# Minibinder variants against 4-hydroxy-3-methylbut-2-enyl diphosphate reductase

Target, from Spirochaetales: MEVRRAKVLGFCMGVRRAVDMAAEAVALPGAKAPSADTGSRVYTLGPLIHNPQALESLKGLGVEILKEDNLPSCLDNSTVIIRAHGVAPQIEADLVRRGAHVVDATCPRVKASQMKAKALASQGYRIFLAGEKNHAEIIGMQGYVASELCAVVGDQDEAERAAKELCEKNKNIKTALIGQTTITPEEYLAIGEGIKKIFPDLEIINSICGATRDRQEALRDLCTKVDGMIIAGGKRSANTRRLLDIARAEFARLDGSGVARKAWLVETPDEIPSEAFAYSVIGLAAGASTPDSIIDAMEAALRIQPPFLP

Starting binder: MTKEEKALVKEVREQKNKLKEMAKNKDPDAERAFFYLYGTYLFILKLKPEDSEAYQKIFKIFVS

Modelled complex:
Amino acid sequence: MEVRRAKVLGFCMGVRRAVDMAAEAVALPGAKAPSADTGSRVYTLGPLIHNPQALESLKGLGVEILKEDNLPSCLDNSTVIIRAHGVAPQIEADLVRRGAHVVDATCPRVKASQMKAKALASQGYRIFLAGEKNHAEIIGMQGYVASELCAVVGDQDEAERAAKELCEKNKNIKTALIGQTTITPEEYLAIGEGIKKIFPDLEIINSICGATRDRQEALRDLCTKVDGMIIAGGKRSANTRRLLDIARAEFARLDGSGVARKAWLVETPDEIPSEAFAYSVIGLAAGASTPDSIIDAMEAALRIQPPFLP
Amino acid sequence: MTKEEKALVKEVREQKNKLKEMAKNKDPDAERAFFYLYGTYLFILKLKPEDSEAYQKIFKIFVS
Repeated sequence: MEVRRAKVLGFCMGVRRAVDMAAEAVALPGAKAPSADTGSRVYTLGPLIHNPQALESLKGLGVEILKEDNLPSCLDNSTVIIRAHGVAPQIEADLVRRGAHVVDATCPRVKASQMKAKALASQGYRIFLAGEKNHAEIIGMQGYVASELCAVVGDQDEAERAAKELCEKNKNIKTALIGQTTITPEEYLAIGEGIKKIFPDLEIINSICGATRDRQEALRDLCTKVDGMIIAGGKRSANTRRLLDIARAEFARLDGSGVARKAWLVETPDEIPSEAFAYSVIGLAAGASTPDSIIDAMEAALRIQPPFLP
Repeated sequence: MTKEEKALVKEVREQKNKLKEMAKNKDPDAERAFFYLYGTYLFILKLKPEDSEAYQKIFKIFVS
């Protein structure tokens, strides 16, 4: 069996930055292991990133996870790290009020979008947020804009409906569109076109992460060169799930009405389906939150086990 | 603004302009440059009162 990696895969710079910041915080003099009763403690507010193996590694270094709906009343002598997806500003203020030293590991792309949304709203714009309503990135973004000034839209039809509702209230309002960093260019374009039917002067912000585009393009290219695809990453990772969707759509397009090549999302090497070992050439891609160690382990597992022989 | 603050605003603007040019030219290093510059901007913004002239100028550059 031949294993081919996508040209771009795994940890993006934003995720690597967040993980490094957490590891550095726990390595500083005065930081305490989770079992210590004295000294400073290091927390992340919720999962730092959406990868269970990376979270387990950070736990092994002494990083604990706080639940944002059940914060300790006092966080004196504690460092709390804001996750890569960001948080609403009210949450950051609450941590400071409780005494925490806050370290903001929000990905710079996410932070730039948060600040752009805030700036546009202060200029009289109404903001459309394209993305997944329950994703931490979108929830955090909504906190930077008053709720009556923004709407979250997941697809073209939803965007068109939201734009029509706004237009009924105010025809002459300035509008802007900001996307979740993991949205595909195709989805974002479709959403923008839906809004433009009602607000032709819509300002579309270039908010898609370059790391996302690069990984998606590398995946599409790899699909033309392999017999099947393994997508390594967390099942809760939005960027990983989108890679799986893209691989499946691309194989459907390439294979037409015939039997389409298969793609699987796999968190760990033991989850690799036995069917994958029957292929001559298997592709390996990984979402932006997948550690190098997991990618290396996936490749090693694929290379060690010979093709199935009945 | 102090002499140091004026120099800083000038440097932030120059770096933002370089980033815009890199993006326009589809430079393969544009994303890395973005991360370095925006990390720096966010740090600088935390050091200044929001009503200061330096903060306002840097913030406008940051979101432009």

All structures and outcomes here are computed predictions, not experimental measurements.

## Helices 2 and 3 against target P108, R109 and M115

Round 1 applies F35V+F59W+F62Y to the starting binder, the first template, and predicted affinity falls. In the template, binder F35 lies against target M13, G14 and C107 through R109, while binder F59 and F62 share target M115. The variant cannot be placed reliably. Valine may cover too little or the larger rings may crowd, but the edits are not separated.

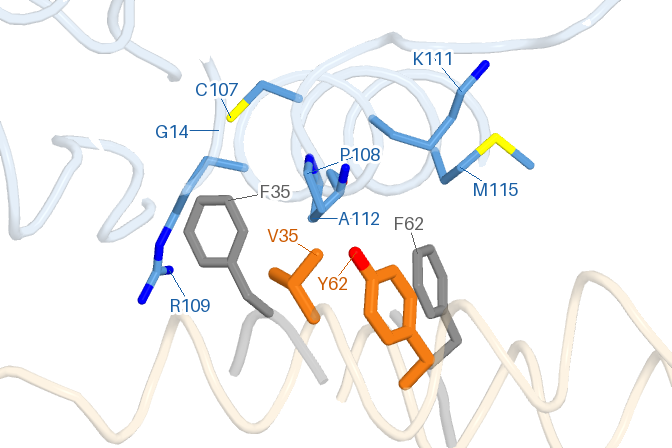
F35V and F62Y overlaid on the template pose near target P108, R109 and M115, with old side chains gray, new ones orange and target residues blue. The close-ups each come from a single predicted structure, whose polar contacts are dashed; the description keeps to bonds found in a majority of the models.

In round 2, E31K+R32M+F59Y is predicted to be deleterious. Binder E31 originally forms a salt bridge with target R109, and binder R32 and F59 rest on target M13 and M115, respectively. No dependable binding mode remains. Charge reversal beside the target arginine is one plausible cause.

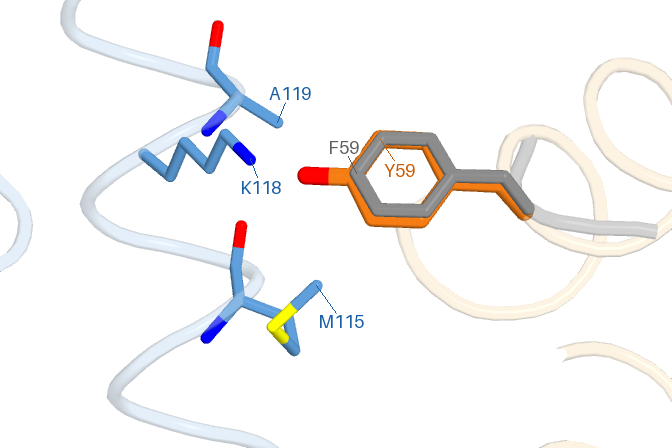
F59Y overlaid on the template pose, with target M115, K118 and A119.

Round 3 tries E31W+F35I+K46V, and the modelled interface deteriorates. The edits remove the acid facing target R109, the ring on target P108 and a lysine that grazes target E92 and D104. With the variant's placement uncertain, any of these losses could matter.

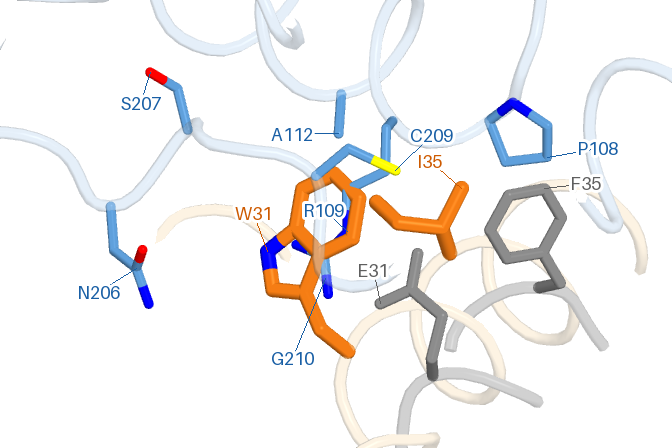
F35I and E31W overlaid on the template pose near target P108, R109 and C209.

Predicted affinity falls with R32K+F34L+Y38L in round 4. Binder F34 and Y38 both cover target P108 in the template, and binder R32 meets target M13. Leucines may be too small to replace the rings, although no trustworthy pose emerges to show this.

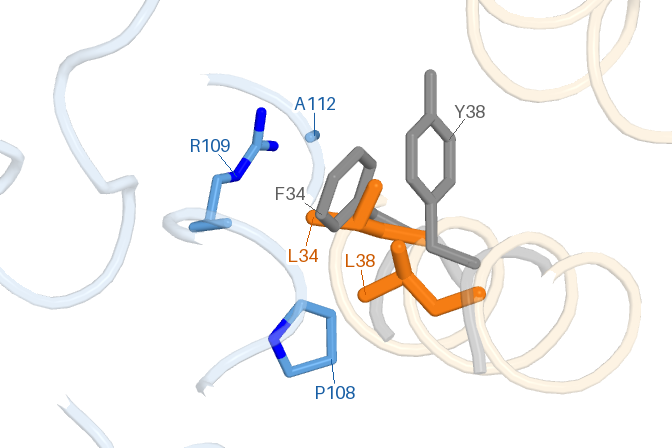
Y38L and F34L overlaid on the template pose, with target P108, R109 and A112.

Round 5 makes E31K alone, which is predicted to be deleterious. The salt bridge partner of target R109 becomes a positive charge, and the binder no longer docks convincingly. This single edit suggests that the charge pairing helps hold the binder in place.

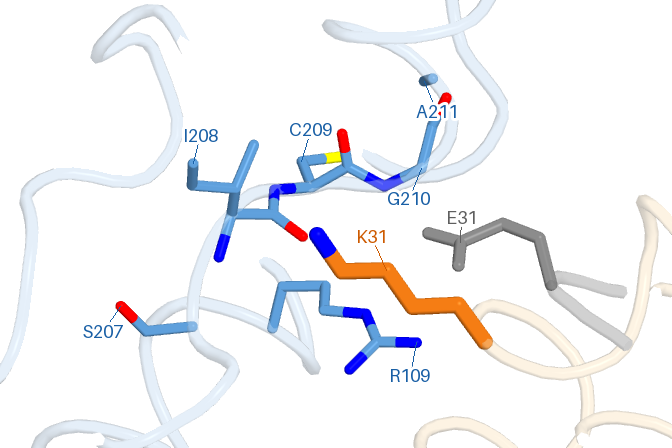
E31K overlaid on the template pose near target R109 and S207 through A211.

With F34Y in round 6, the modelled interface deteriorates. Binder F34 sits against target P108 and R109, whereas the tyrosine variant has no well-defined position. The added hydroxyl may be costly to bury without a hydrogen bond partner.

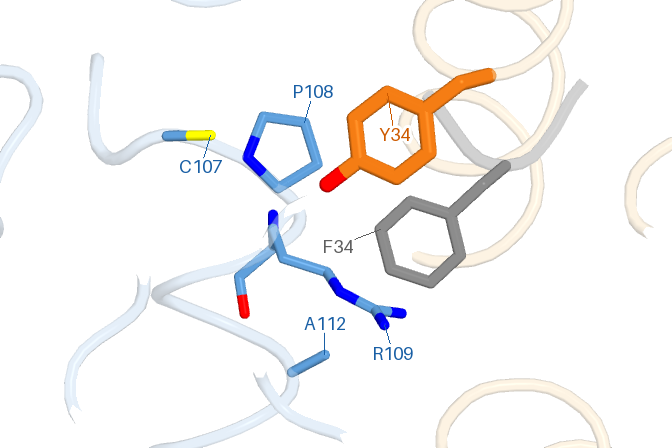
F34Y with target C107, P108, R109 and A112.

Round 7 combines E31I+R32I+F59I, and predicted affinity falls. Isoleucine can neither pair with target R109 nor offer a flat ring to target M115 and A119, and it replaces the long side chain on target M13. The pose is too uncertain to apportion blame, and the starting binder remains the template.

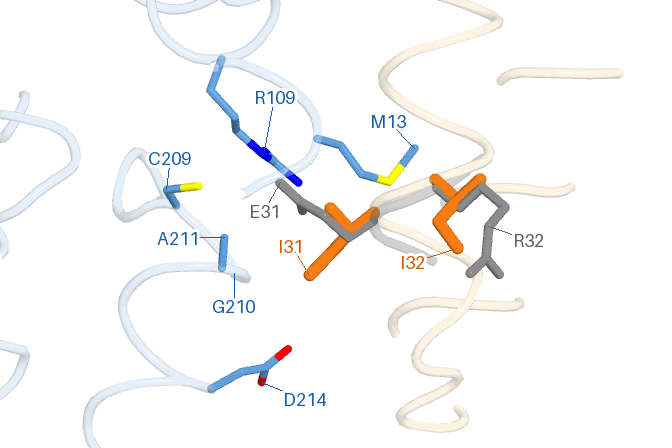
E31I and R32I overlaid on the template pose near target M13, R109 and D214.

## Helix 2 against target M13, R17 and D104

Round 8 introduces F43Q, and predicted affinity rises sharply. Binder F43 has no consistent target partner, and Q43 only brushes target R17 and D104. Nearby, however, binder K46 gains a salt bridge to target D104, while also approaching the like charge of target K111. A slimmer, polar side chain probably suits this charged patch and lets the helix settle. F43Q joins the template.

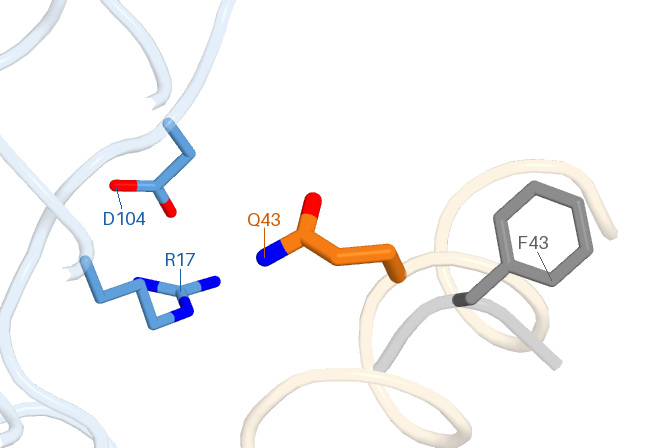
F43Q with target R17 and D104.

R32W, in round 9, is predicted to be strongly deleterious. Binder R32 leans on target M13, but with tryptophan no credible complex forms in the model. A rigid indole may not fit where the flexible arginine does.

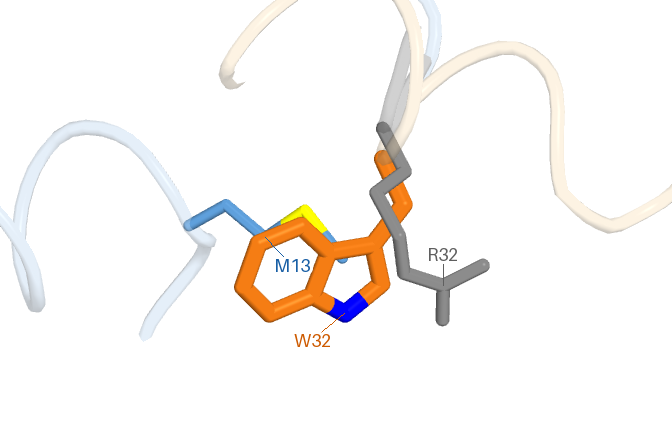
R32W with target M13.

## Around the target helix from P108 to A119

The modelled interface improves in round 10 with A23E+F62L+S64E. Binder L62 keeps the contact with target M115, binder E23 newly skims target R109, and binder E64, like the serine, only just reaches target K116. Acids near these basic residues may help, but no edit is isolated. The contacts explain little, especially as binder E50 loses a salt bridge to target K118. All three edits carry forward.

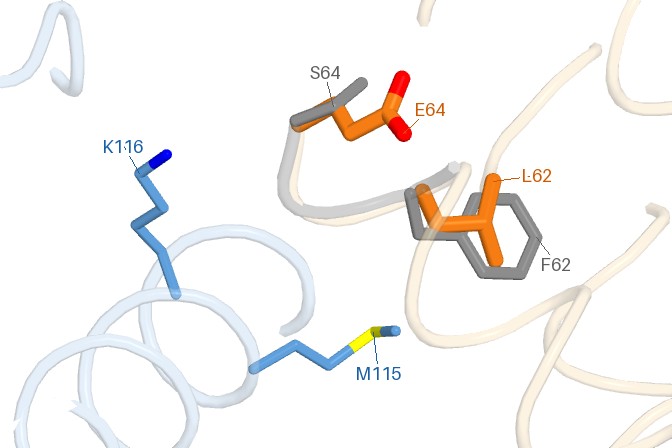
F62L and S64E with target M115 and K116.

Round 11 makes L42P, which is predicted to be strongly beneficial. Proline meets target K111 and M115, as leucine does. The gains lie elsewhere: binder Q43 now rests against target D104 and hydrogen bonds to it, and binder K46 settles onto target E92, though binder F34 leaves target P108. Proline usually disrupts helices, so a local bend or its smaller size may be bringing these neighbours closer. L42P enters the template.

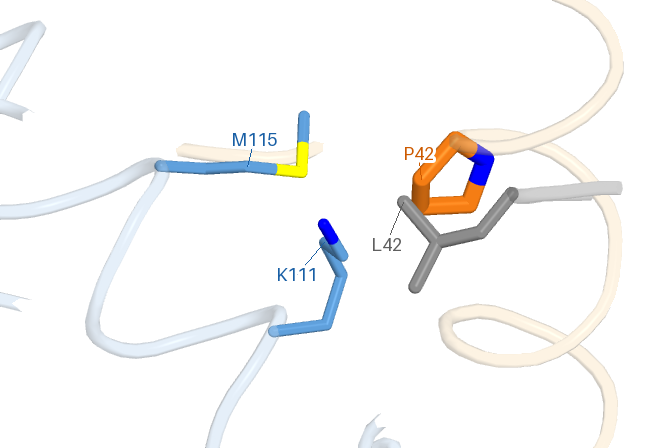
L42P with target K111 and M115.

In round 12, V63S is predicted to be neutral. Serine gives up valine's packing against target M115, K116 and A119 but keeps the backbone hydrogen bond to K116. That side-chain packing therefore seems dispensable. The template retains V63.

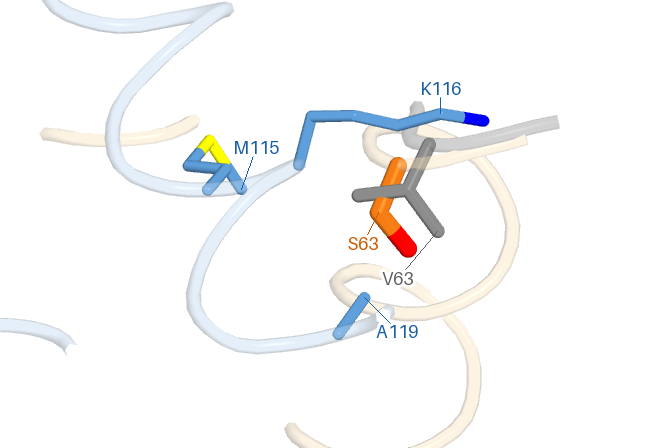
V63S with target M115, K116 and A119.

Round 13 tries Y38N+L45R+E64Q, and predicted affinity falls steeply. Binder N38 still meets target P108 and A112, though asparagine offers less nonpolar surface than tyrosine. Binder positions 45 and 64 lose their light contacts with target M115 and K116. The hydrogen bond from binder Q43 to target D104 also disappears, as does the salt bridge from binder K46 to target E92. These indirect losses may contribute, but cannot be traced to one edit.

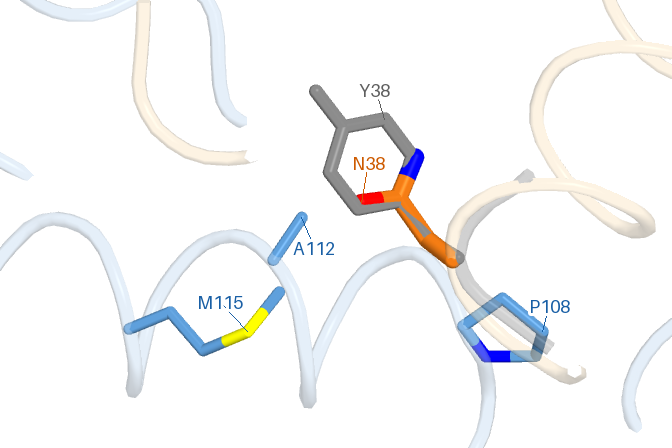
Y38N with target P108, A112 and M115.

With F34R+P42D+V63I in round 14, the modelled interface deteriorates severely. In the template, binder F34 covers target R109 and A112, and binder P42 touches target K111 and M115. The variant has no reliable placement. Charges at these packing positions, especially arginine beside target R109, seem likelier causes than the conservative V63I.

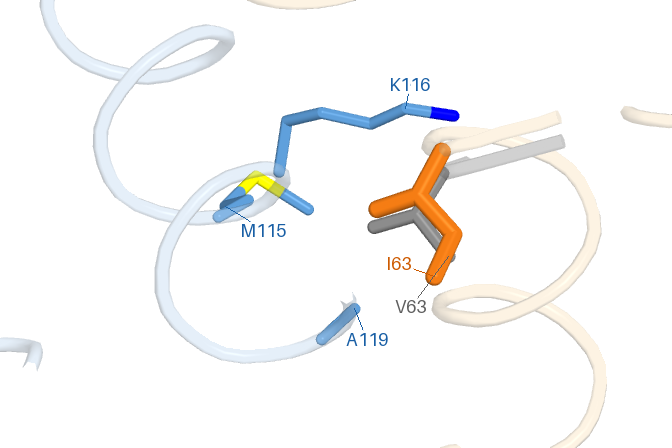
V63I with target M115, K116 and A119.

Round 15 tests F59Y alone, and predicted affinity is essentially unchanged. Tyrosine stays on target M115 and hydrogen bonds to its backbone, but loses the phenylalanine's contacts with target K118 and A119. Binder K46 also stops packing against target E92. Gain and losses may cancel, and the template keeps F59.

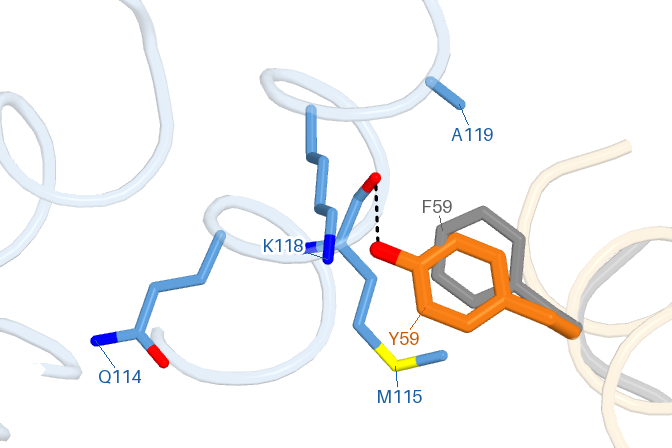
F59Y with target Q114, M115, K118 and A119.

## The flank at target R17, E92 and D104

E31Q+R32N+G39L, in round 16, is predicted to be strongly deleterious. Binder Q31 lacks the salt bridge to target R109, and binder N32 scarcely reaches target M13. Binder L39 lies against target R17 and P108, replacing glycine's backbone hydrogen bond to R17. Meanwhile binder F35 loses target G14 and C107, and binder Q43 loses its hydrogen bond to target D104. Leucine may wedge the surfaces apart, although the lost charge pair could matter as much.

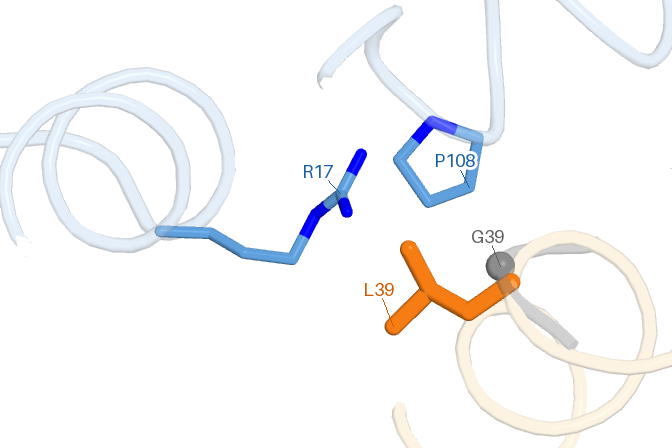
G39L with target R17 and P108.

Round 17 combines K46M+L62E+E64Q, and predicted affinity drops markedly. The binder shifts, with position 46 trading salt bridges to target E92 and D104 for contact with target M115 and K116. Binder E62 and Q64 have no stable partners, and binder Y38 leaves target P108 and A112. Removing the lysine and putting an acid at a nonpolar contact could each unseat the binder.

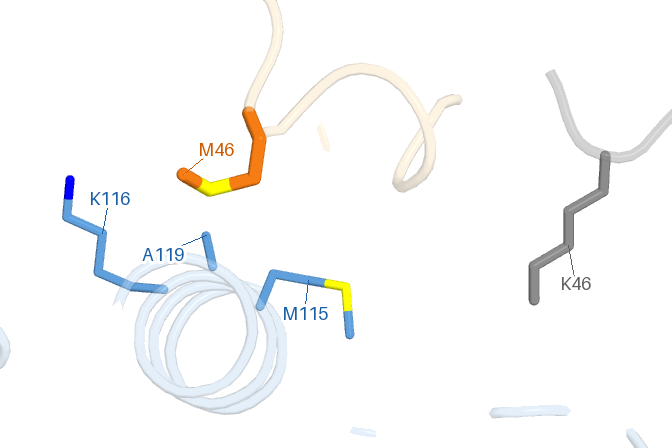
K46M with target M115, K116 and A119, the old binder overlaid on the new pose.

## The whole interface

The best design carries A23E+L42P+F43Q+F62L+S64E. Its interface is confidently modelled, and its predicted affinity is far above that of the starting binder.

Final binder: MTKEEKALVKEVREQKNKLKEMEKNKDPDAERAFFYLYGTYPQILKLKPEDSEAYQKIFKILVE

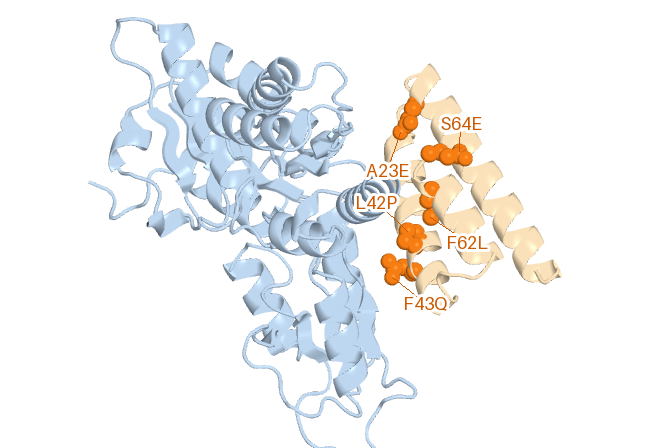
The final complex, with the target pale blue, the binder pale orange and side chains that differ from the start as orange spheres.

The predictions favor an aromatic centre on binder helix 2, with F34, F35 and Y38 covering target C107, P108, R109 and A112, and F35 extending to target M13 and G14. Of these rings, only F34 is edited alone, and even an added hydroxyl is disfavored in the starting binder.

Complementary polar groups flank this centre. On one side, binder E31 pairs with target R109 and binder R32 lies on target M13. On the other, binder Q43 hydrogen bonds to target D104, and binder K46 bridges target E92 and D104. The largest predicted gains come from glutamine at binder position 43 and then proline at 42, though the proline's benefit may be specific to this scaffold.

Binder helix 3, around target M115, appears more tolerant. Position 59 accepts phenylalanine or tyrosine, 63 accepts valine or serine, and leucine serves at 62.

The predictions argue against lysine at binder position 31 and bulky aromatics at 32 or 43. On the weaker evidence of combined edits, they also disfavor shrinking the central rings, enlarging G39, removing the charge of K46, and placing charges at binder positions 34, 42 or 62.